The target was the bacterial small ribosomal subunit protein bS18: MAGRKGGRGKRRKVCYFTANNITHIDYKDVDLLKKFISERGKILPRRVTGTSAKYQRKLTVAIKRARQMALLPYVADE

The starting binder was a nanobody, numbered here sequentially along its chain: QVQLQESGGGLVQAGGSLRLSCAAAGRLFSDTSMGWFRQAPGKEREFVGTMKWGSGTTYYADSVKGRFIISRDNAKNTVYLQMNSLKPEDTAVYYCAAVQFDSSYRRWLQYWGQGTQVTVSS

This is the structural model for those sequences.
């Protein structure tokens, strides 16, 4: 099963926001935003997560706003 | 890994109602989204609506807003699509889809069911 796909339910990497028709990214949605940052707090690149260029920009704004509101950590090391 | 099974499709008169179900096998997380797409013959698959599993927050295509309602049963890992005031242009194969986080690779994967036919006669 690992590494093989059945004829039912194919899967592929997608932009979360495009796939869900989400146009506004809520900076208060901490559980979601945490998926887009590393354990150290760095914003993950779109190549890793599959986020489209358009939504990567909006996501970055939302994450930075969440940091300012103390909902997400800043980068833990430099 | 998520496997999806749709049910509830059929033939219905214009103005009527129909409820589709999508049962998920596998683990769902609070940030997983589950929802519906549809594809009419000769057309591209189009977004219908989705629900964030944990919060219940929904998003709808403009063409169905106010007529279609997504709900869930957490105990059964099932989402529903209540389709009201159906029109002939709602005729399509309806697909359940899930978008789930793959923590191993820090990426989002989309999974599909096999589809269920909905036919709205005039």
């Amino acid at each position: 099963m690992a590494g093989r796909k059945g004829g039912r339910g194919k899967r592929r990497k997608v932009c979360y926001f495009t796939a869900n028709n989400i146009t506004h990214i809520d900076y208060k949605d901490v559980d979601l935003l945490k998926k887009f940052i590393s354990e150290r707090g760095k914003i993950l690149p779109r190549r890793v997560t599959g986020t489209s260029a358009k939504y990567q920009r909006k996501l970055t704004v939302a994450i930075k706003r969440a940091r300012q509101m103390a909902l997400l950590p800043y980068v833990a090391d430099e | 890994q998520v496997q999806l099974q749709e049910s509830g499709g059929g033939l219905v008169q214009a103005g009527g109602s129909l409820r589709l179900s999508c049962a998920a096998a596998g683990r769902l997380f609070s940030d997983t989204s589950m929802g519906w797409f549809r594809q009419a013959p000769g057309k591209e698959r189009e977004f219908v609506g989705t629900m964030k599993w944990g919060s219940g927050t929904t998003y709808y295509a403009d063409s169905v807003k106010g007529r279609f309602i997504i709900s869930r049963d957490n105990a059964k890992n099932t989402v529903y699509l209540q389709m009201n005031s159906l029109k002939p242009e709602d005729t399509a194969v309806y697909y359940c889809a899930a978008v789930q986080f793959d923590s191993s690779y820090r990426r989002w994967l989309q999974y599909w069911g096999q589809g269920t036919q909905v036919t709205v006669s005039s």

The site combined a basic loop of the target (Arg11 to Tyr16) with helical residues including Asn20, Leu32, Lys35 and Phe36. At the outset the binder's CDR3 supplied most contacts, with Trp108 lying against target Tyr16, Leu32, Lys35 and Phe36, while binder Ser33, Phe47 and Thr50 gathered around target Asn20. All complexes were modelled, and every binding outcome is a prediction from them rather than a measurement.

With S33T and V99Q, predicted binding fell sharply. In CDR1, Ser33 had hydrogen-bonded to target Asn20, and in CDR3, Val99 had grazed target Val14, Tyr16, Ala19 and Asn20. The variant could not be placed reliably, perhaps because the larger side chains crowded this region.

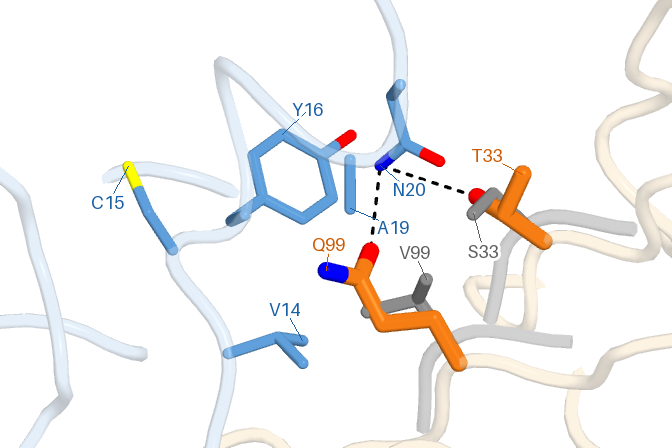
S33T and V99Q near target Tyr16 and Asn20, with old side chains gray, new ones orange and target residues blue. Dashes in these pictures mark polar contacts in a single prediction; the text follows the consensus of the predictions, so the two can differ.

The takeaway for F101H and R106K, both in CDR3, was that predicted binding improved. His101 lay against target Lys35, as the phenylalanine had. Lys106 kept the contact with target Leu44 but exchanged arginine's hydrogen bonds to the backbone of Lys34 and Ile37 for a salt bridge with Glu39. That charge pairing may have outweighed binder Asp31's lost packing on Lys35. The variant became the incumbent.

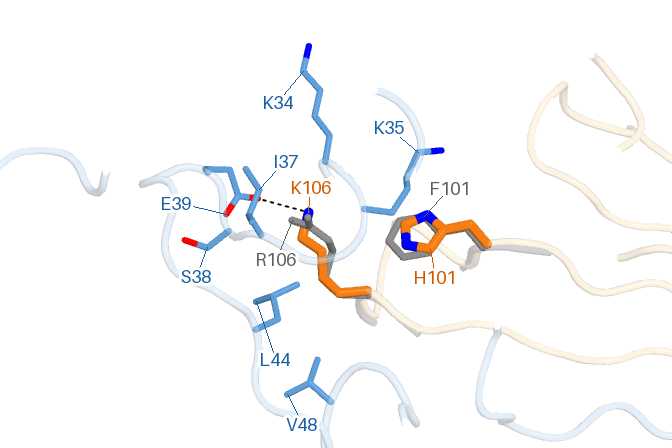
F101H and R106K with target Lys35, Glu39 and Leu44.

In terms of binding, K106N and Q110E were predicted to leave the binder far inferior to the incumbent. The shorter, neutral Asn106 still met target Leu44 but lost the Glu39 salt bridge. Glu110 retained glutamine's backbone hydrogen bond to target Arg12 and packing on Val14, and added a salt bridge with Arg12, which evidently did not rescue the pair.

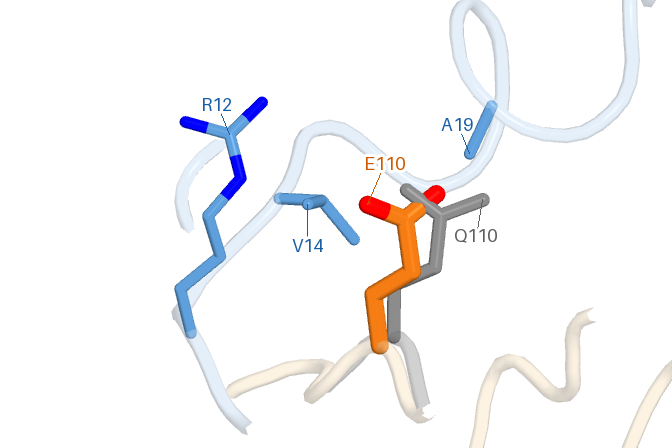
Q110E beside target Arg12 and Val14.

Under Y59V and H101Y, computed binding stayed about level, and the incumbent remained. In CDR2, Val59 gave up tyrosine's packing on target Ile22 and only brushed Asn20 and Asn21. Tyr101 kept the contact with target Lys35 and added a hydrogen bond to its backbone. The effects may have cancelled, or both been small.

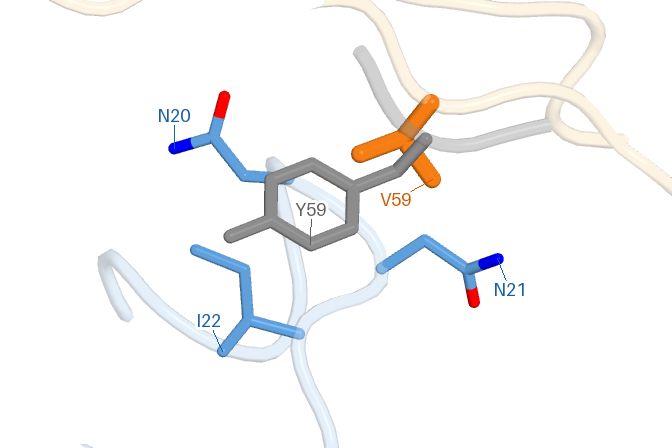
Y59V near target Asn20, Asn21 and Ile22.

For H101Y with Q110V, the prediction was that binding deteriorated. Tyr101 behaved as before, while Val110 preserved the backbone bond to target Arg12 and packed on Arg12 and Val14. Elsewhere, binder Lys52 traded its salt bridge with target Asp29 for a hydrogen bond to Tyr16, and binder Tyr59 left target Ile22. Since H101Y had been tolerated in another pair, Val110 was the likelier cause.

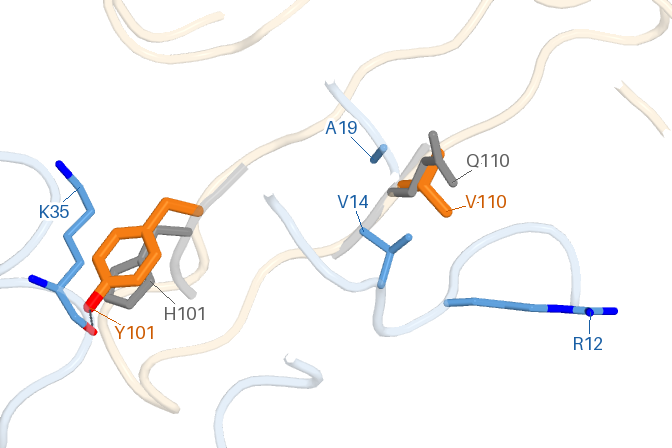
H101Y and Q110V with target Arg12, Val14 and Lys35.

S33D and Y59E gave a binder expected to be on par with the incumbent, which was retained. Asp33 hydrogen-bonded to target Tyr16 instead of Asn20, against which it still packed, and Glu59 made no lasting contact. Binder Phe47 and Thr50 lost hold of Asn20, while Lys52 gained a bond to Tyr16, so the polar contacts seemed to be redistributed without net benefit.

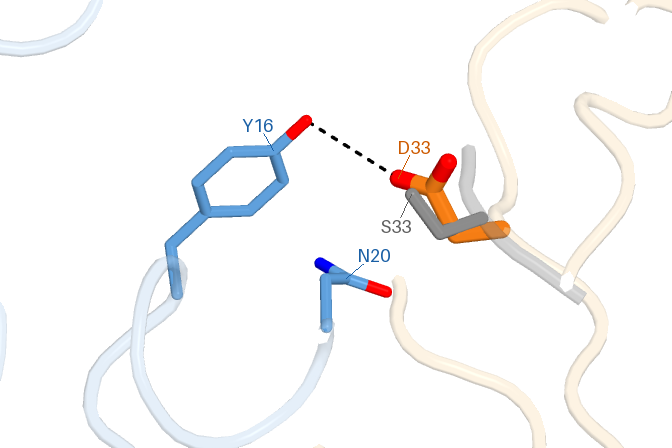
S33D with target Tyr16 and Asn20.

With T50S and K52R in CDR2, predicted binding rose. The smaller Ser50 bonded to the backbone of target Asn20, where threonine had both bonded and packed, and Arg52 maintained the salt bridge with target Asp29. Binder Asp31 gained a backbone hydrogen bond to target Tyr16, and Val99 settled against Val14 and Tyr16, suggesting a closer overall fit. Both replacements were carried forward.

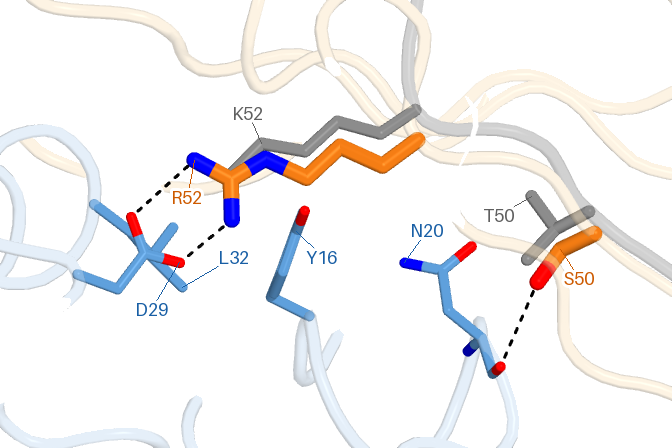
T50S and K52R among target Tyr16, Asn20 and Asp29.

The result for D31G and Y105S was a large predicted loss of binding. In CDR1, Asp31 had held target Tyr16 and formed a salt bridge with Lys35, whereas Tyr105 in CDR3 had only skimmed target Val48. The binder adopted another pose, with Gly31 bonded backbone to backbone with target Tyr74 and Ser105 free. Losing the acidic anchor was a plausible cause.

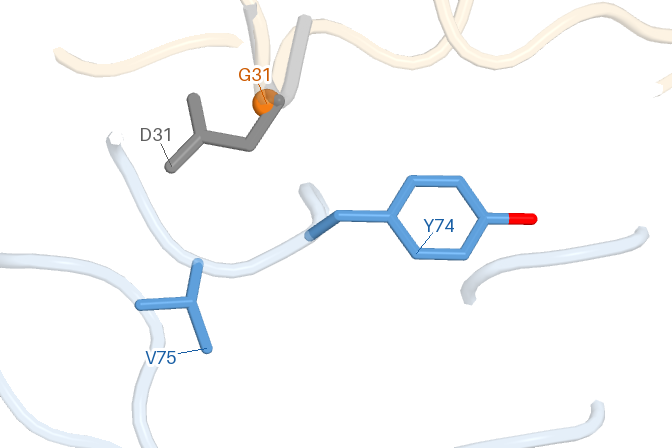
D31G near target Tyr74 and Val75, with the incumbent overlaid on the variant's pose.

As a binder, the variant with S33R and L109Y was predicted to be far inferior, and it had no dependable pose. Ser33 had fitted against target Asn20, and Leu109 in CDR3 against Arg11 and Lys13. Either bulkier side chain might have obstructed the fit.

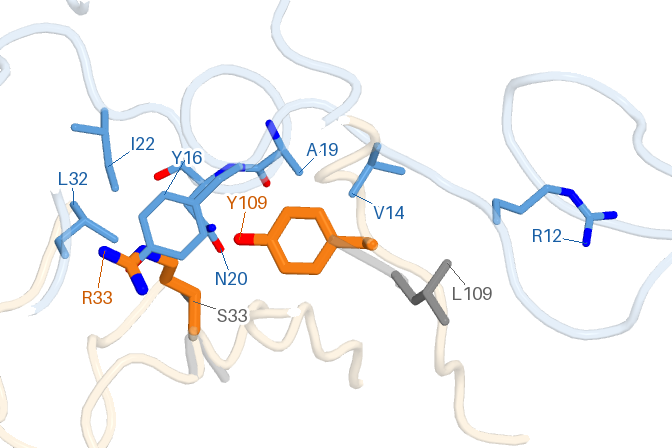
S33R and L109Y near target Arg12, Val14, Tyr16 and Asn20, overlaid on the incumbent's pose.

Under Y59F and W108L, computed binding dropped steeply. Trp108 had combined its broad packing with a backbone hydrogen bond to target Val14. In the altered pose, Leu108 met target Lys34 and Pro73, and Phe59 moved from Ile22 to Gln68 and Met69. Leucine was probably too small to fill the indole's place.

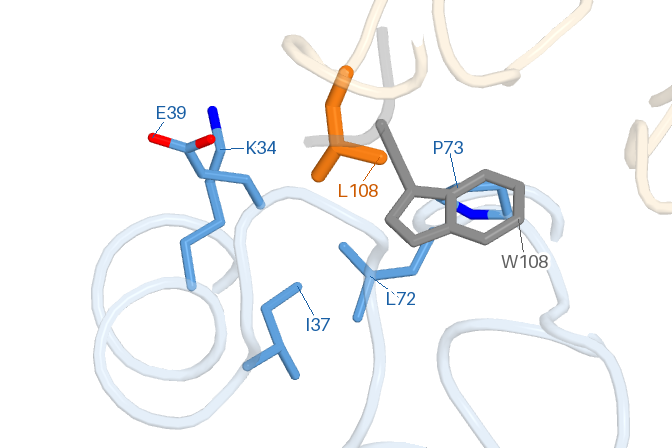
W108L near target Lys34 and Pro73, with the incumbent overlaid on the variant's pose.

For W108F and Y111T, the modelled outcome was much weaker binding. The pose changed again, placing Phe108 against target Val30, Lys34, Leu72 and Pro73, while Thr111 lost tyrosine's contact with target Arg11. An aromatic ring alone seemed insufficient at position 108, although the second replacement confounded that reading.

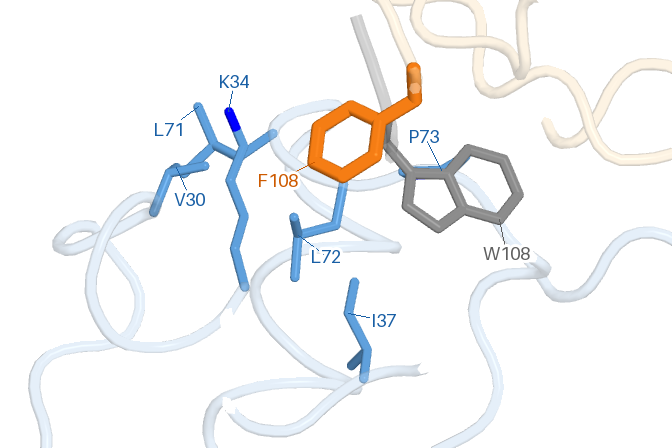
W108F near target Val30, Lys34, Leu72 and Pro73, with the incumbent overlaid on the variant's pose.

Y59G and R107I were predicted to make the binder superior to the incumbent. In CDR3, Arg107 had packed on target Lys13 and Thr49 but stood close to the like charge of Arg11. Ile107 kept the Lys13 contact and presumably relieved that repulsion. Gly59 relinquished target Ile22, while binder Ser33 gained contacts with Tyr16 and Asn20 and framework Phe37 reached Asn20. This variant became the incumbent.

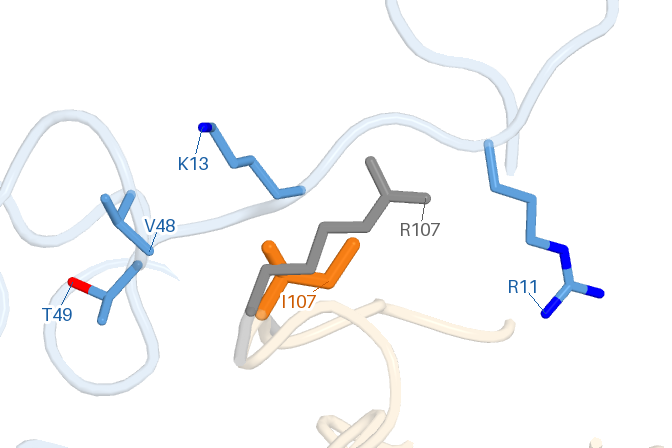
R107I among target Arg11, Lys13 and Thr49.

With R52K and Y111G, predicted binding fell sharply and no credible pose emerged. Arg52 had paired with target Asp29, and Tyr111 had rested on Arg11. Because lysine had made the same salt bridge in earlier designs, removal of the aromatic ring was the more probable cause.

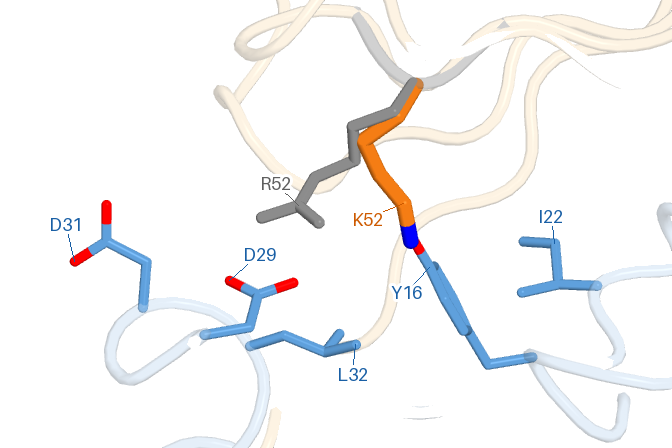
R52K near target Tyr16 and Asp29, overlaid on the incumbent's pose.

The takeaway for G35A and L109G was a severe predicted deterioration, without a settled pose. Gly35 in CDR1 had lain at the edge of target Asn20, and Leu109 had packed on Arg11. The added methyl may have lacked room, or the new glycine may have loosened CDR3.

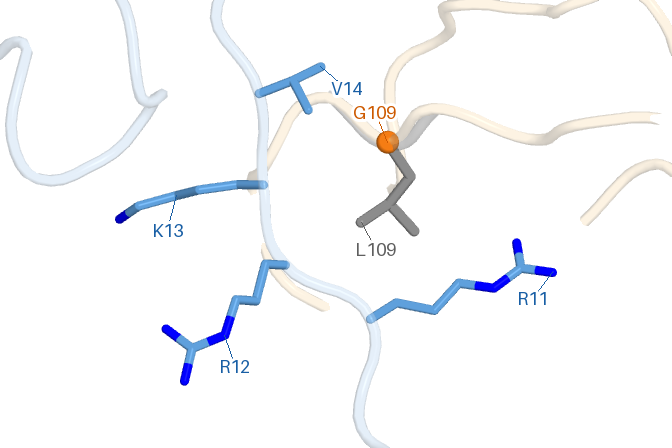
L109G near target Arg11 and Lys13, overlaid on the incumbent's pose.

In binding terms, S33D and V99R were expected to leave the binder far below the incumbent, and its placement was uncertain. Ser33 and Val99 had both packed on target Tyr16 and Asn20. Asp33 had been tolerated in an earlier background, which pointed to position 99, where a long polar side chain had also accompanied a large loss.

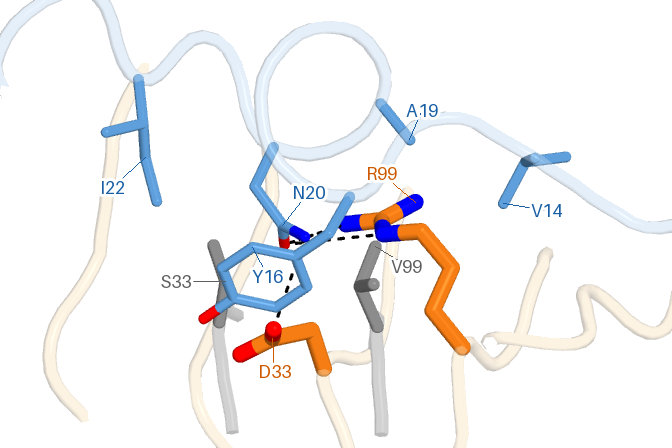
S33D and V99R among target Val14, Tyr16 and Asn20.

Under S50D and A97N, computed binding hardly moved, and the incumbent stood. Asp50 lost serine's bond to the backbone of target Asn20, while Asn97 in CDR3 bonded to Asn20, which alanine had only grazed. One hydrogen bond may have compensated for the other, though binder Ser33 also lost its packing there.

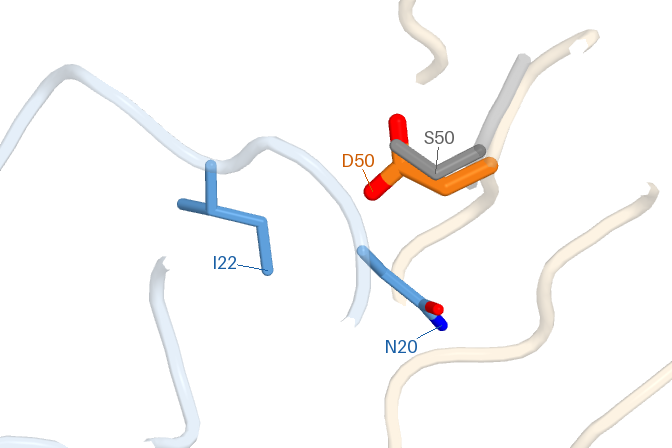
S50D beside target Asn20 and Ile22.

For D31Y and Q110D, the prediction was much poorer binding, with no trustworthy pose. Asp31 had engaged target Tyr16, Leu32 and Lys35, while Gln110 by then packed on Val14 and hydrogen-bonded to Asn20. Tyrosine could not supply the salt bridge, and aspartate may have been too short to replace glutamine.

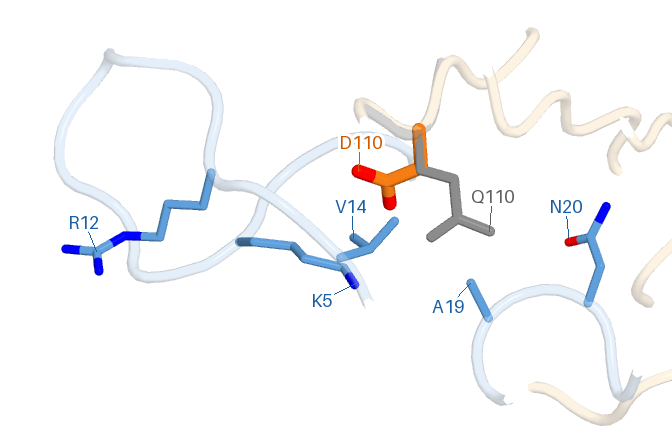
Q110D near target Arg12, Val14 and Asn20, overlaid on the incumbent's pose.

T32P and Y111F were predicted to make the binder inferior to the incumbent. Phe111 still packed on target Arg11, but Pro32 lost threonine's light contact with Tyr16. Neighbouring binder Asp31 lost its bonds to target Tyr16 and Lys35, and Ser33 its packing on Tyr16, suggesting that proline had distorted CDR1.

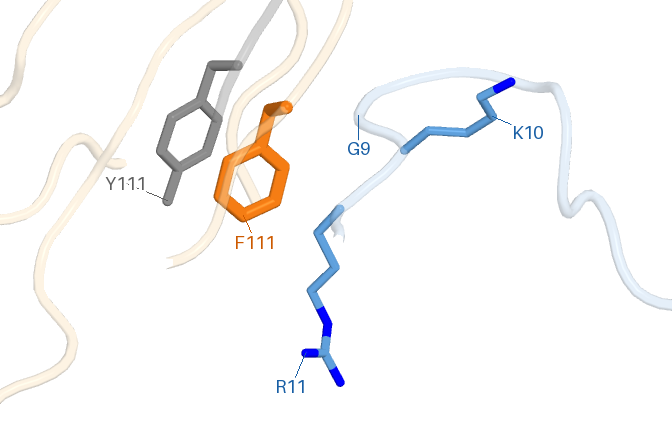
Y111F beside target Gly9, Lys10 and Arg11.

The best design carried T50S, K52R, Y59G, F101H, R106K and R107I, had a confidently modelled interface, and was predicted to bind far better than the starting nanobody: QVQLQESGGGLVQAGGSLRLSCAAAGRLFSDTSMGWFRQAPGKEREFVGSMRWGSGTTGYADSVKGRFIISRDNAKNTVYLQMNSLKPEDTAVYYCAAVQHDSSYKIWLQYWGQGTQVTVSS

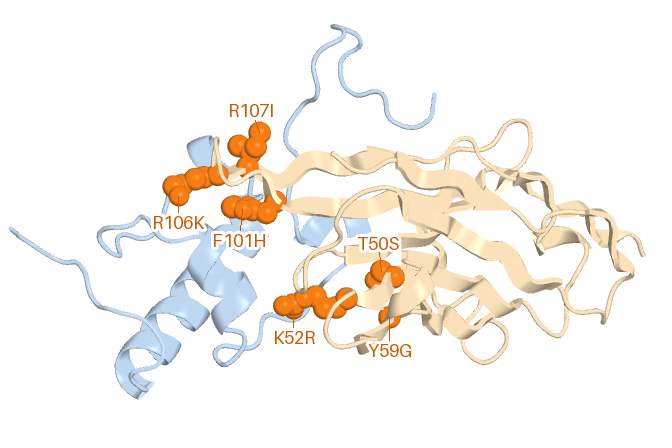
The final complex, with the target pale blue, the binder pale orange and the replaced side chains as orange spheres.

Because replacements came in pairs, individual preferences remained inferences. The predictions favored an interface built on binder Trp108, spanning target Tyr16, Leu32, Lys35 and Phe36, with Asp31 paired to target Lys35 and Arg52 to Asp29. Around target Tyr16 and Asn20, they favored compact binder residues, namely Ser33, Gly35, Ser50 and Val99. Along the target's basic loop, they favored uncharged side chains: Ile107, Leu109, Gln110 and an aromatic ring at 111. Binder His101 and Lys106 suited target Lys35 and Leu44, although the Glu39 salt bridge did not persist, and position 59 appeared to need no side chain. The predictions argued against shrinking Trp108, removing Asp31's charge, placing long side chains at 33 or 99, introducing proline at 32, or holding a positive charge beside target Arg11.